# Side-chain swaps in a nanobody against an ANAPC4_WD40 domain-containing protein

The target is an ANAPC4_WD40 domain-containing protein from Strongyloidea.

Target sequence: MEKIFAWSPCSGWLCLASQVQAAVQINFFTHKGARLESVVVQRKGTVSTLAWHPSSVIVIVGWSEGLLTAISPEKNEEITVEEELKSNVKFLLFSDDGKCLWAVLEDGNCNLYSFTTNNSMEKIGQANVGDNPTAFCKRLNL

Starting nanobody, numbered sequentially along the chain: QVQLVESGGGLVQAEGSLRLSCLVSGDISSIKWIGWYRQAPGKQREFVARISRTLIIFYADSVRGRFTISKDNSKKTLYLQMGSLQPEDTAVYYCRLKSLDDYWGQGTQVTVSS

Predicted structure:
């Protein structure tokens, strides 16, 4: 059974995505190891990648069917970042200040999203970077 | 304007099952999610389950594995299938829809006898 997890750099919270039968279950754990019992996220599909916002308790989930979502476990909130990607999300990269998110797709396309006020994310750019996403990320200045 | 009407509540024995329905009317084009809350006598209203526009489902830990949320877009109806019911599940169950505004139904009573 495949598991994907990530630690929040600012809070120490853990996001754990586990395959349970035909669905992915996402659980959250505080920095002291306590599972957040009031919220369990469950959805059919698979998770390809996770990335925490660098300074907020918000995790971005890349789903294998081209869906990209943001989950705020403290607020029991979720927003759709993108739902019609034509390829799986390979990497998720936040800028150091957390204002931008790059989603690098398996087909070589990259989408840029701005992380604006209060959990609002907006697609603000797109490029094809092939195999060199690092060079592309050096130009981020929002 | 959105309106929500719950139905399907009633009296059921412990370990029994019940299915709640929530009929949705009005413009839901800006919907973020729809779900169920409940309020037992003398307690605060608590989250039960919700389903987002992109079909991400959240459950409260107290109902995980026993309750199943679903929807039928053609009938504009949200469902809550409740299994393995216990007396602690006794409450008024409310349908809630979140968009730019926050909409609540009138509630339907579920009573689980021991």
């Amino acid at each position: 059974m495949e598991k994907i997890f990530a630690w929040s750099p600012c809070s120490g919270w853990l996001c754990l995505a586990s395959q349970v039968q035909a669905a992915v279950q996402i659980n959250f754990f505080t920095h002291k190891g306590a599972r957040l019992e009031s919220v369990v996220v469950q959805r059919k599909g698979t998770v390809s990648t996770l990335a925490w916002h660098p300074s907020s308790v918000i995790v971005i989930v890349g789903w294998s069917e081209g869906l990209l979502t943001a989950i705020s476990p403290e607020k029991n909130e979720e927003i759709t970042v993108e739902e019609e990607l034509k390829s799986n999300v390979k990497f998720l990269l936040f800028s150091d200040d957390g204002k931008c998110l790059w989603a690098v797709l398996e087909d070589g396309n990259c989408n840029l999203y701005s992380f604006t006020t209060n959990n609002s994310m907006e697609k603000i750019g797109q490029a094809n970077v092939g195999d060199n996403p690092t060079a592309f990320c050096k130009r981020l200045n929002l | 304007q959105v309106q929500l009407v719950e139905s399907g509540g009633g009296l059921v024995q412990a370990e029994g099952s019940l299915r709640l329905s929530c009929l949705v009317s009005g413009d839901i084009s800006s919907i973020k999610w729809i779900g169920w809350y409940r309020q037992a006598p003398g307690k605060q209203r608590e989250f039960v389950a919700r389903i987002s526009r992109t079909l991400i489902i959240f459950y409260a830990d107290s109902v995980r594995g026993r309750f199943t949320i679903s929807k039928d877009n053609s009938k504009k109806t949200l469902y809550l299938q409740m299994g393995s019911l216990q007396p602690e599940d006794t409450a008024v169950y409310y349908c809630r829809l979140k968009s730019l505004d926050d909409y609540w139904g009138q509630g339907t009573q579920v009573t689980v006898s021991s």

All structures and binding effects described here are computed by a model, not measured.

## S52N and Y59H

This mutant ranks far lower than the starting design. In the binder's CDR2 loop, S52 donates a hydrogen bond to target E78, while Y59 only grazes target S38 and V40. After the swaps, the model cannot place the nanobody with confidence. The longer asparagine may fit poorly beside E78, but its effect cannot be separated from the histidine's.

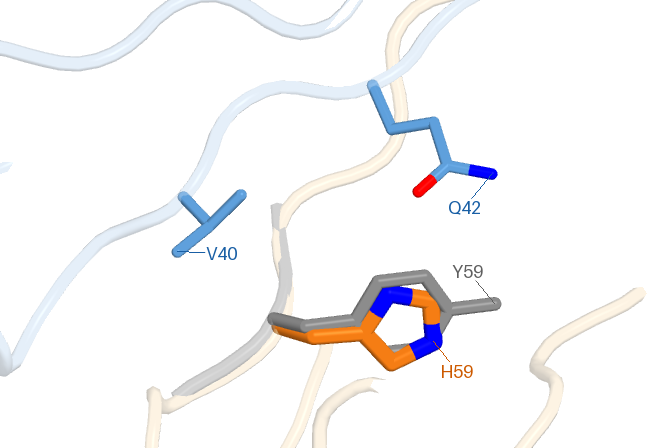
Y59H near target V40 and Q42, overlaid on the starting pose, with the old side chain gray, the new one orange and target residues blue. Only one of the repeated predictions is pictured each time, with dashes for its possible hydrogen bonds; the text counts only contacts that most of the models share.

## R53Y and F58N

The pair is predicted to impair binding severely, and no reliable pose emerges. Binder R53 forms a salt bridge with target E83, and binder F58 lies against target V39 and E78. Tyrosine removes the positive charge, and asparagine replaces a broad nonpolar ring with a small amide. Either loss could be responsible.

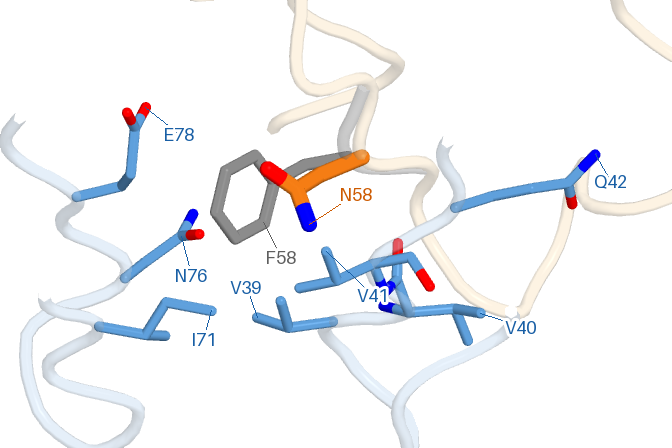
F58N overlaid on the starting pose, among target V39 to Q42, I71, N76 and E78.

## F58K

On its own, F58K gives a far poorer predicted binder, with no settled position on the target. Lysine could in principle pair with target E78, but it cannot reproduce the flat face that phenylalanine lays against V39 and E78. This spot appears to need nonpolar packing more than a complementary charge.

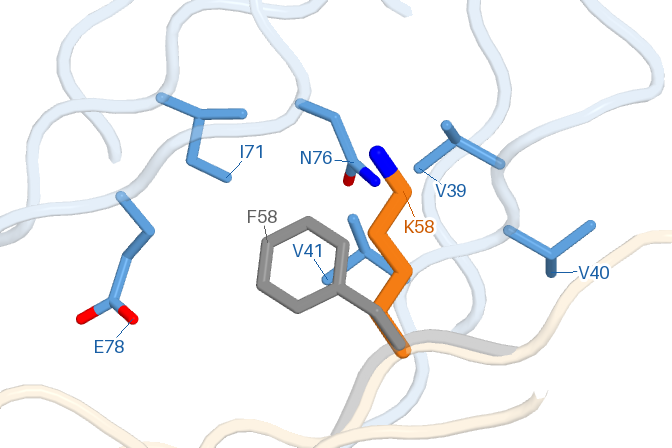
F58K overlaid on the starting pose, beside target V39 to V41, I71, N76 and E78.

## R50V and I57Y

These CDR2 swaps come out far behind in the prediction, leaving the pose uncertain. Binder R50 hydrogen-bonds to the backbone of target N76, which a short, nonpolar valine side chain cannot do. Binder I57 only brushes target V40, though tyrosine would need more room there. The mutant does not show which swap matters more.

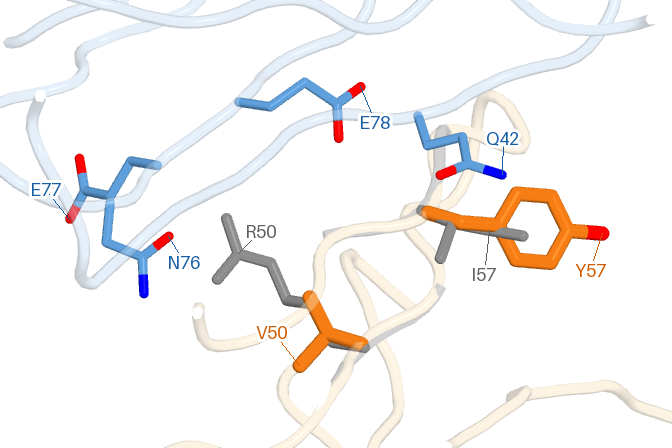
I57Y and R50V overlaid on the starting pose, with target Q42, N76, E77 and E78.

## Y59F

Y59F is predicted to improve binding and becomes the current lead. Where tyrosine only skims target S38 and V40, binder F59 forms a backbone-to-backbone hydrogen bond with V40. Binder R50 gains a salt bridge to target E78 and I57 settles against target Q42, while S52 loses its hydrogen bond to E78 and I56 its packing there. Since the new bond at position 59 involves only main-chain atoms, removing the hydroxyl probably acts indirectly, letting CDR2 sit differently along the target's strand.

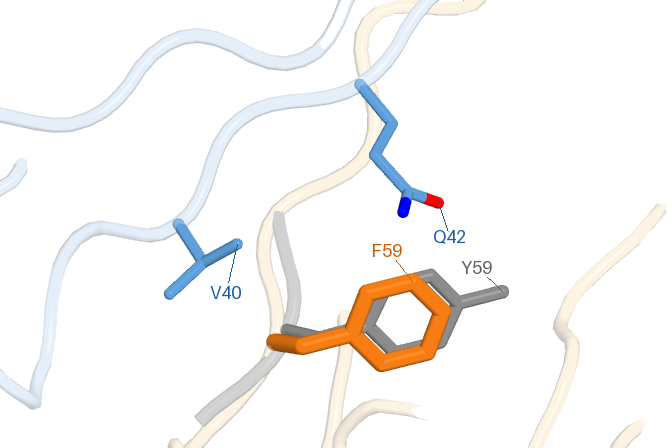
Y59F beside target V40 and Q42.

## W33H

The mutant ranks about level with the current lead and is not kept. At this CDR1 position, tryptophan and histidine both make only glancing contact with target E78. Binder F58 picks up packing against target I71, with no evident benefit. The large indole ring seems dispensable.

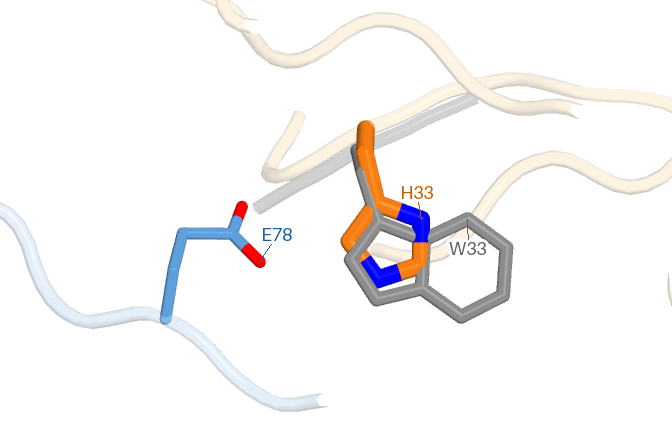
W33H near target E78.

## R50M and S52L

By the model, this mutant is far less likely to bind, and it has no dependable pose. In the current lead, binder R50 rests on target N76, hydrogen-bonds to its backbone and side chain, and pairs with E78. Methionine keeps much of arginine's length but lacks its charge and hydrogen-bond donors. Leucine also adds nonpolar bulk where binder S52 just reaches E78. Both swaps plausibly suit this polar patch poorly.

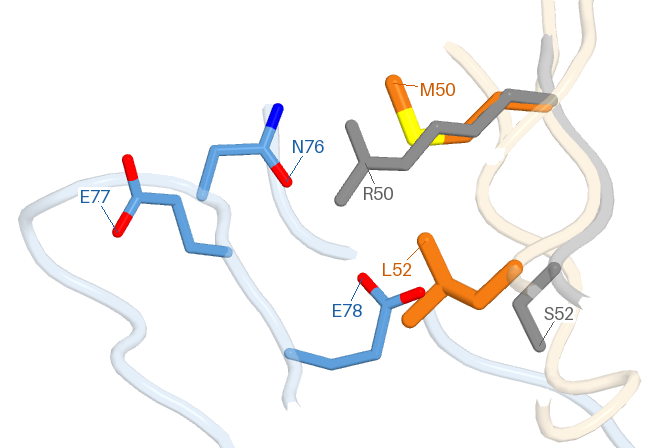
R50M and S52L overlaid on the current lead's pose, facing target N76, E77 and E78.

## K32R and R53Y

Together these rank far lower, and the model finds no convincing arrangement. K32R preserves the charge of a CDR1 residue at the fringe of target E78, whereas R53Y removes the binder's partner for target E83. The lost salt bridge is the more obvious suspect, but neither swap is tested alone.

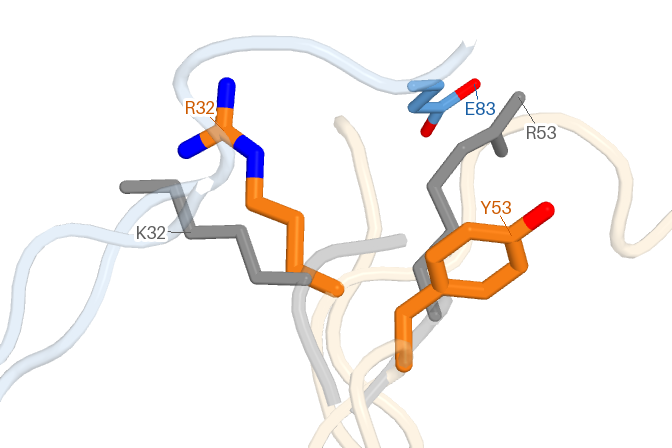
R53Y and K32R, with target E83.

## I31V and F59Y

This mutant comes out behind the current lead in the prediction. Binder position 31, in CDR1, has no persistent target contact as isoleucine or valine. Restoring tyrosine at 59 trades the backbone hydrogen bond with target V40 for a faint touch on S38. Binder I56 also leaves target W63, and I57 leaves Q42. The result roughly mirrors Y59F, which points to the hydroxyl, although I31V may contribute.

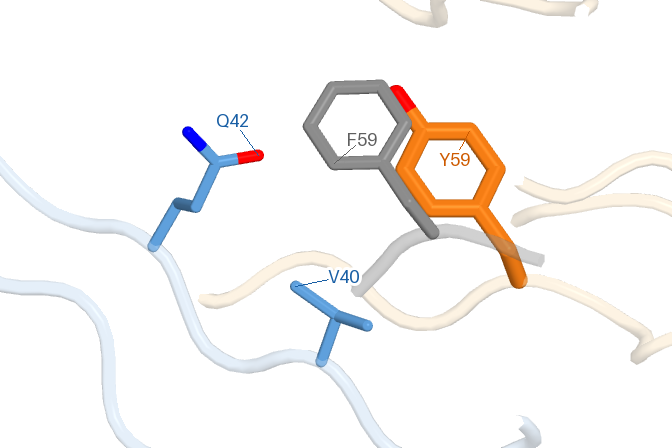
F59Y beside target V40 and Q42.

## K32R and I57T

The combination is a far poorer predicted binder, without a well-defined pose. In the current lead, binder I57 lies against target Q42, and their backbones share a hydrogen bond. Threonine keeps isoleucine's branching but is smaller and polar, so it may support that pairing less well. K32R cannot be cleared, however, despite the slight contact of K32 with target E78.

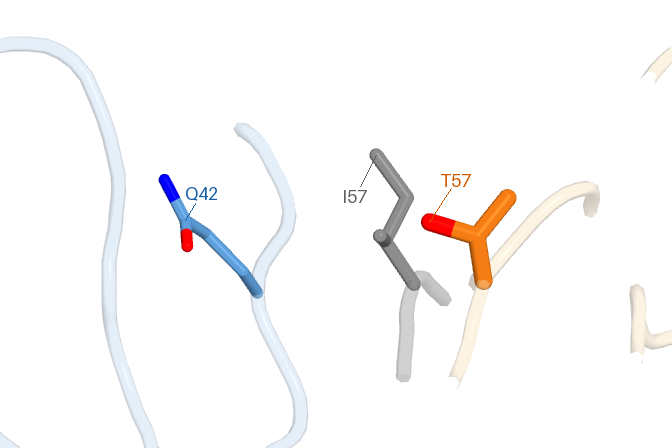
I57T beside target Q42.

## I57Y

I57Y alone is predicted to impair binding greatly, and the nanobody's placement becomes uncertain. Tyrosine has the same backbone groups as isoleucine, so the side chain must be the source of the trouble. Its long, hydroxyl-tipped ring may be hard to accommodate while the backbone stays paired with target Q42. This swap could also suffice to explain the earlier result with R50V.

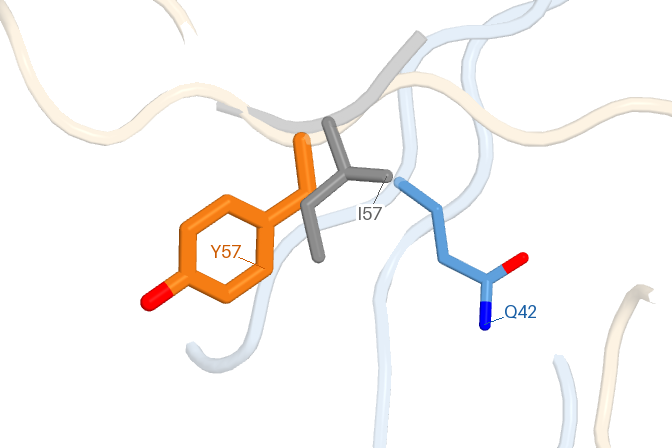
I57Y beside target Q42.

## S30G and T54V

This mutant ranks higher and takes over as the current lead. Binder position 30, in CDR1, makes no lasting contact before or after. V54 in CDR2 keeps the hydrogen bond to target R43, which involves backbone, and like threonine it rests against L67 and E83. Framework residue D61 newly packs against target V40. A methyl in place of a hydroxyl should suit the neighboring leucine, but glycine may also relax CDR1, so the credit remains with the pair.

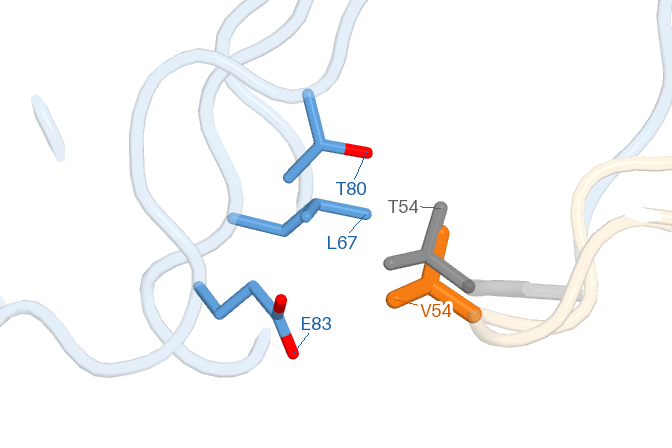
T54V among target L67, T80 and E83.

## F59G

Removing the ring leaves predicted binding about unchanged, and the current lead retains F59. Binder G59 loses the backbone hydrogen bond to target V40 and only grazes E37 and S38. Binder L55 gains packing on target V41, R43 and I71, while V54 leaves E83 and I56 leaves R43 and W63. The loop seems to compensate by shifting. Phenylalanine's advantage over tyrosine may therefore owe more to the absent hydroxyl than to the ring.

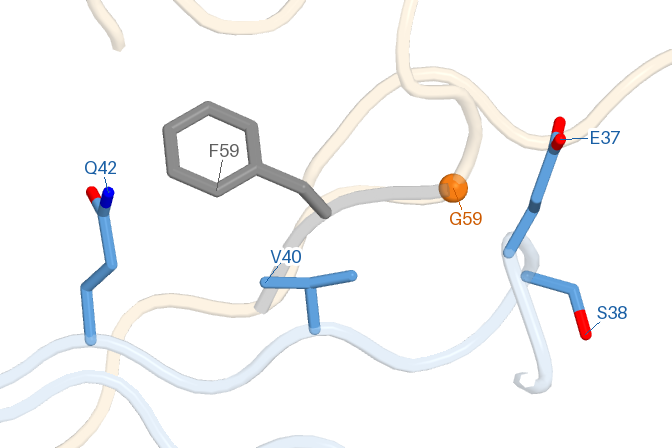
F59G near target E37, S38, V40 and Q42.

## I57F and F58Y

The model finds this mutant less likely to bind, and it is set aside. Binder F57 keeps both the backbone pairing and the packing with target Q42, so a ring at 57 does not always disrupt the pose. Binder Y58 still lies on target V39, V41 and E78 and adds a hydrogen bond to E78. However, R50 loses its salt bridge to that glutamate, and I56 loses contact with target L67. The new hydroxyl may compete with the arginine, though either swap could cause the decline.

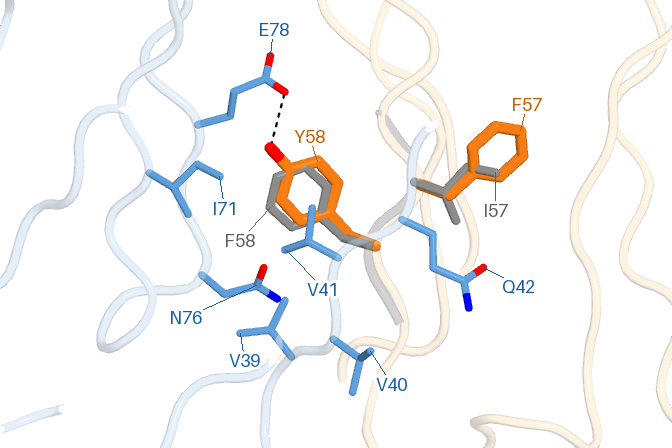
F58Y and I57F along target V39 to Q42, with I71, N76 and E78.

## W33H and L100R

The pair comes out ahead in the prediction and becomes the current lead. Binder H33, like the tryptophan, just reaches target E78, and CDR3 position 100 has no sustained contact as leucine or arginine. Framework R64 gains a hydrogen bond to target N27, while binder R53 and V54 lose their contacts with E83. These shifts do not readily explain the gain. W33H alone was neutral in an earlier lead, which hints at a role for L100R without establishing one.

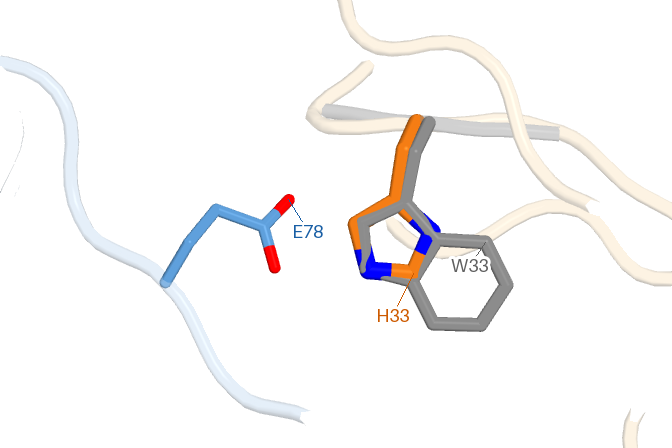
W33H near target E78.

## The final design

The last lead is the best overall. It carries S30G, W33H, T54V, Y59F and L100R and ranks far higher than the start, with moderate confidence in its predicted interface.

Final sequence: QVQLVESGGGLVQAEGSLRLSCLVSGDISGIKHIGWYRQAPGKQREFVARISRVLIIFFADSVRGRFTISKDNSKKTLYLQMGSLQPEDTAVYYCRLKSRDDYWGQGTQVTVSS

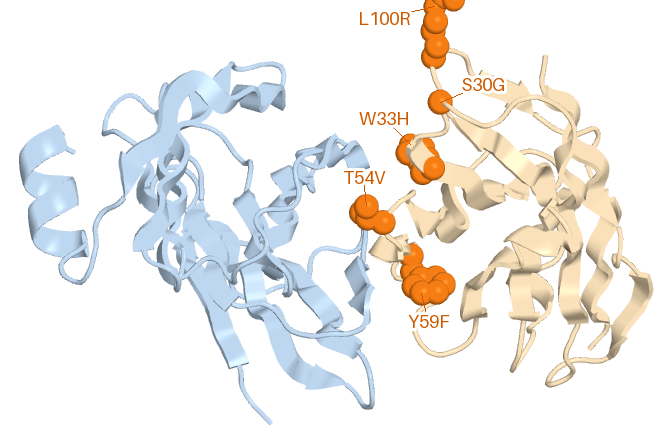
The final complex, with the target pale blue, the binder pale orange and the side chains that differ from the start as orange spheres.

## What this target wants from a binder

The predictions favor a CDR2 that runs along the target's strand, with the backbones of binder I57 and F59 bonded to target Q42 and V40. Nonpolar side chains support this pairing: binder V54 against target L67 and T80, I56 against R43, W63 and T69, and F58 over V39, V41, I71 and E78. Isoleucine is the best residue seen at 57 and phenylalanine at 58, while 59 accepts phenylalanine or glycine.

Around that core, the model favors keeping arginine at binder position 50, for target N76 and E78, and at 53, which ends up paired with target E82. Every mutant replacing either arginine fares far worse, though each includes a second swap. The framework extends the interface, with binder F47 on target N76, D61 paired with R35, and R64 hydrogen-bonded to Q25 and N27 despite the nearby like charge of R35.

The clearest things to avoid, by these predictions, are lysine at 58 and tyrosine at 57 or 59. An added hydrogen bond to target E78 is also no assurance of better predicted binding when the salt bridge from binder R50 is lost along the way.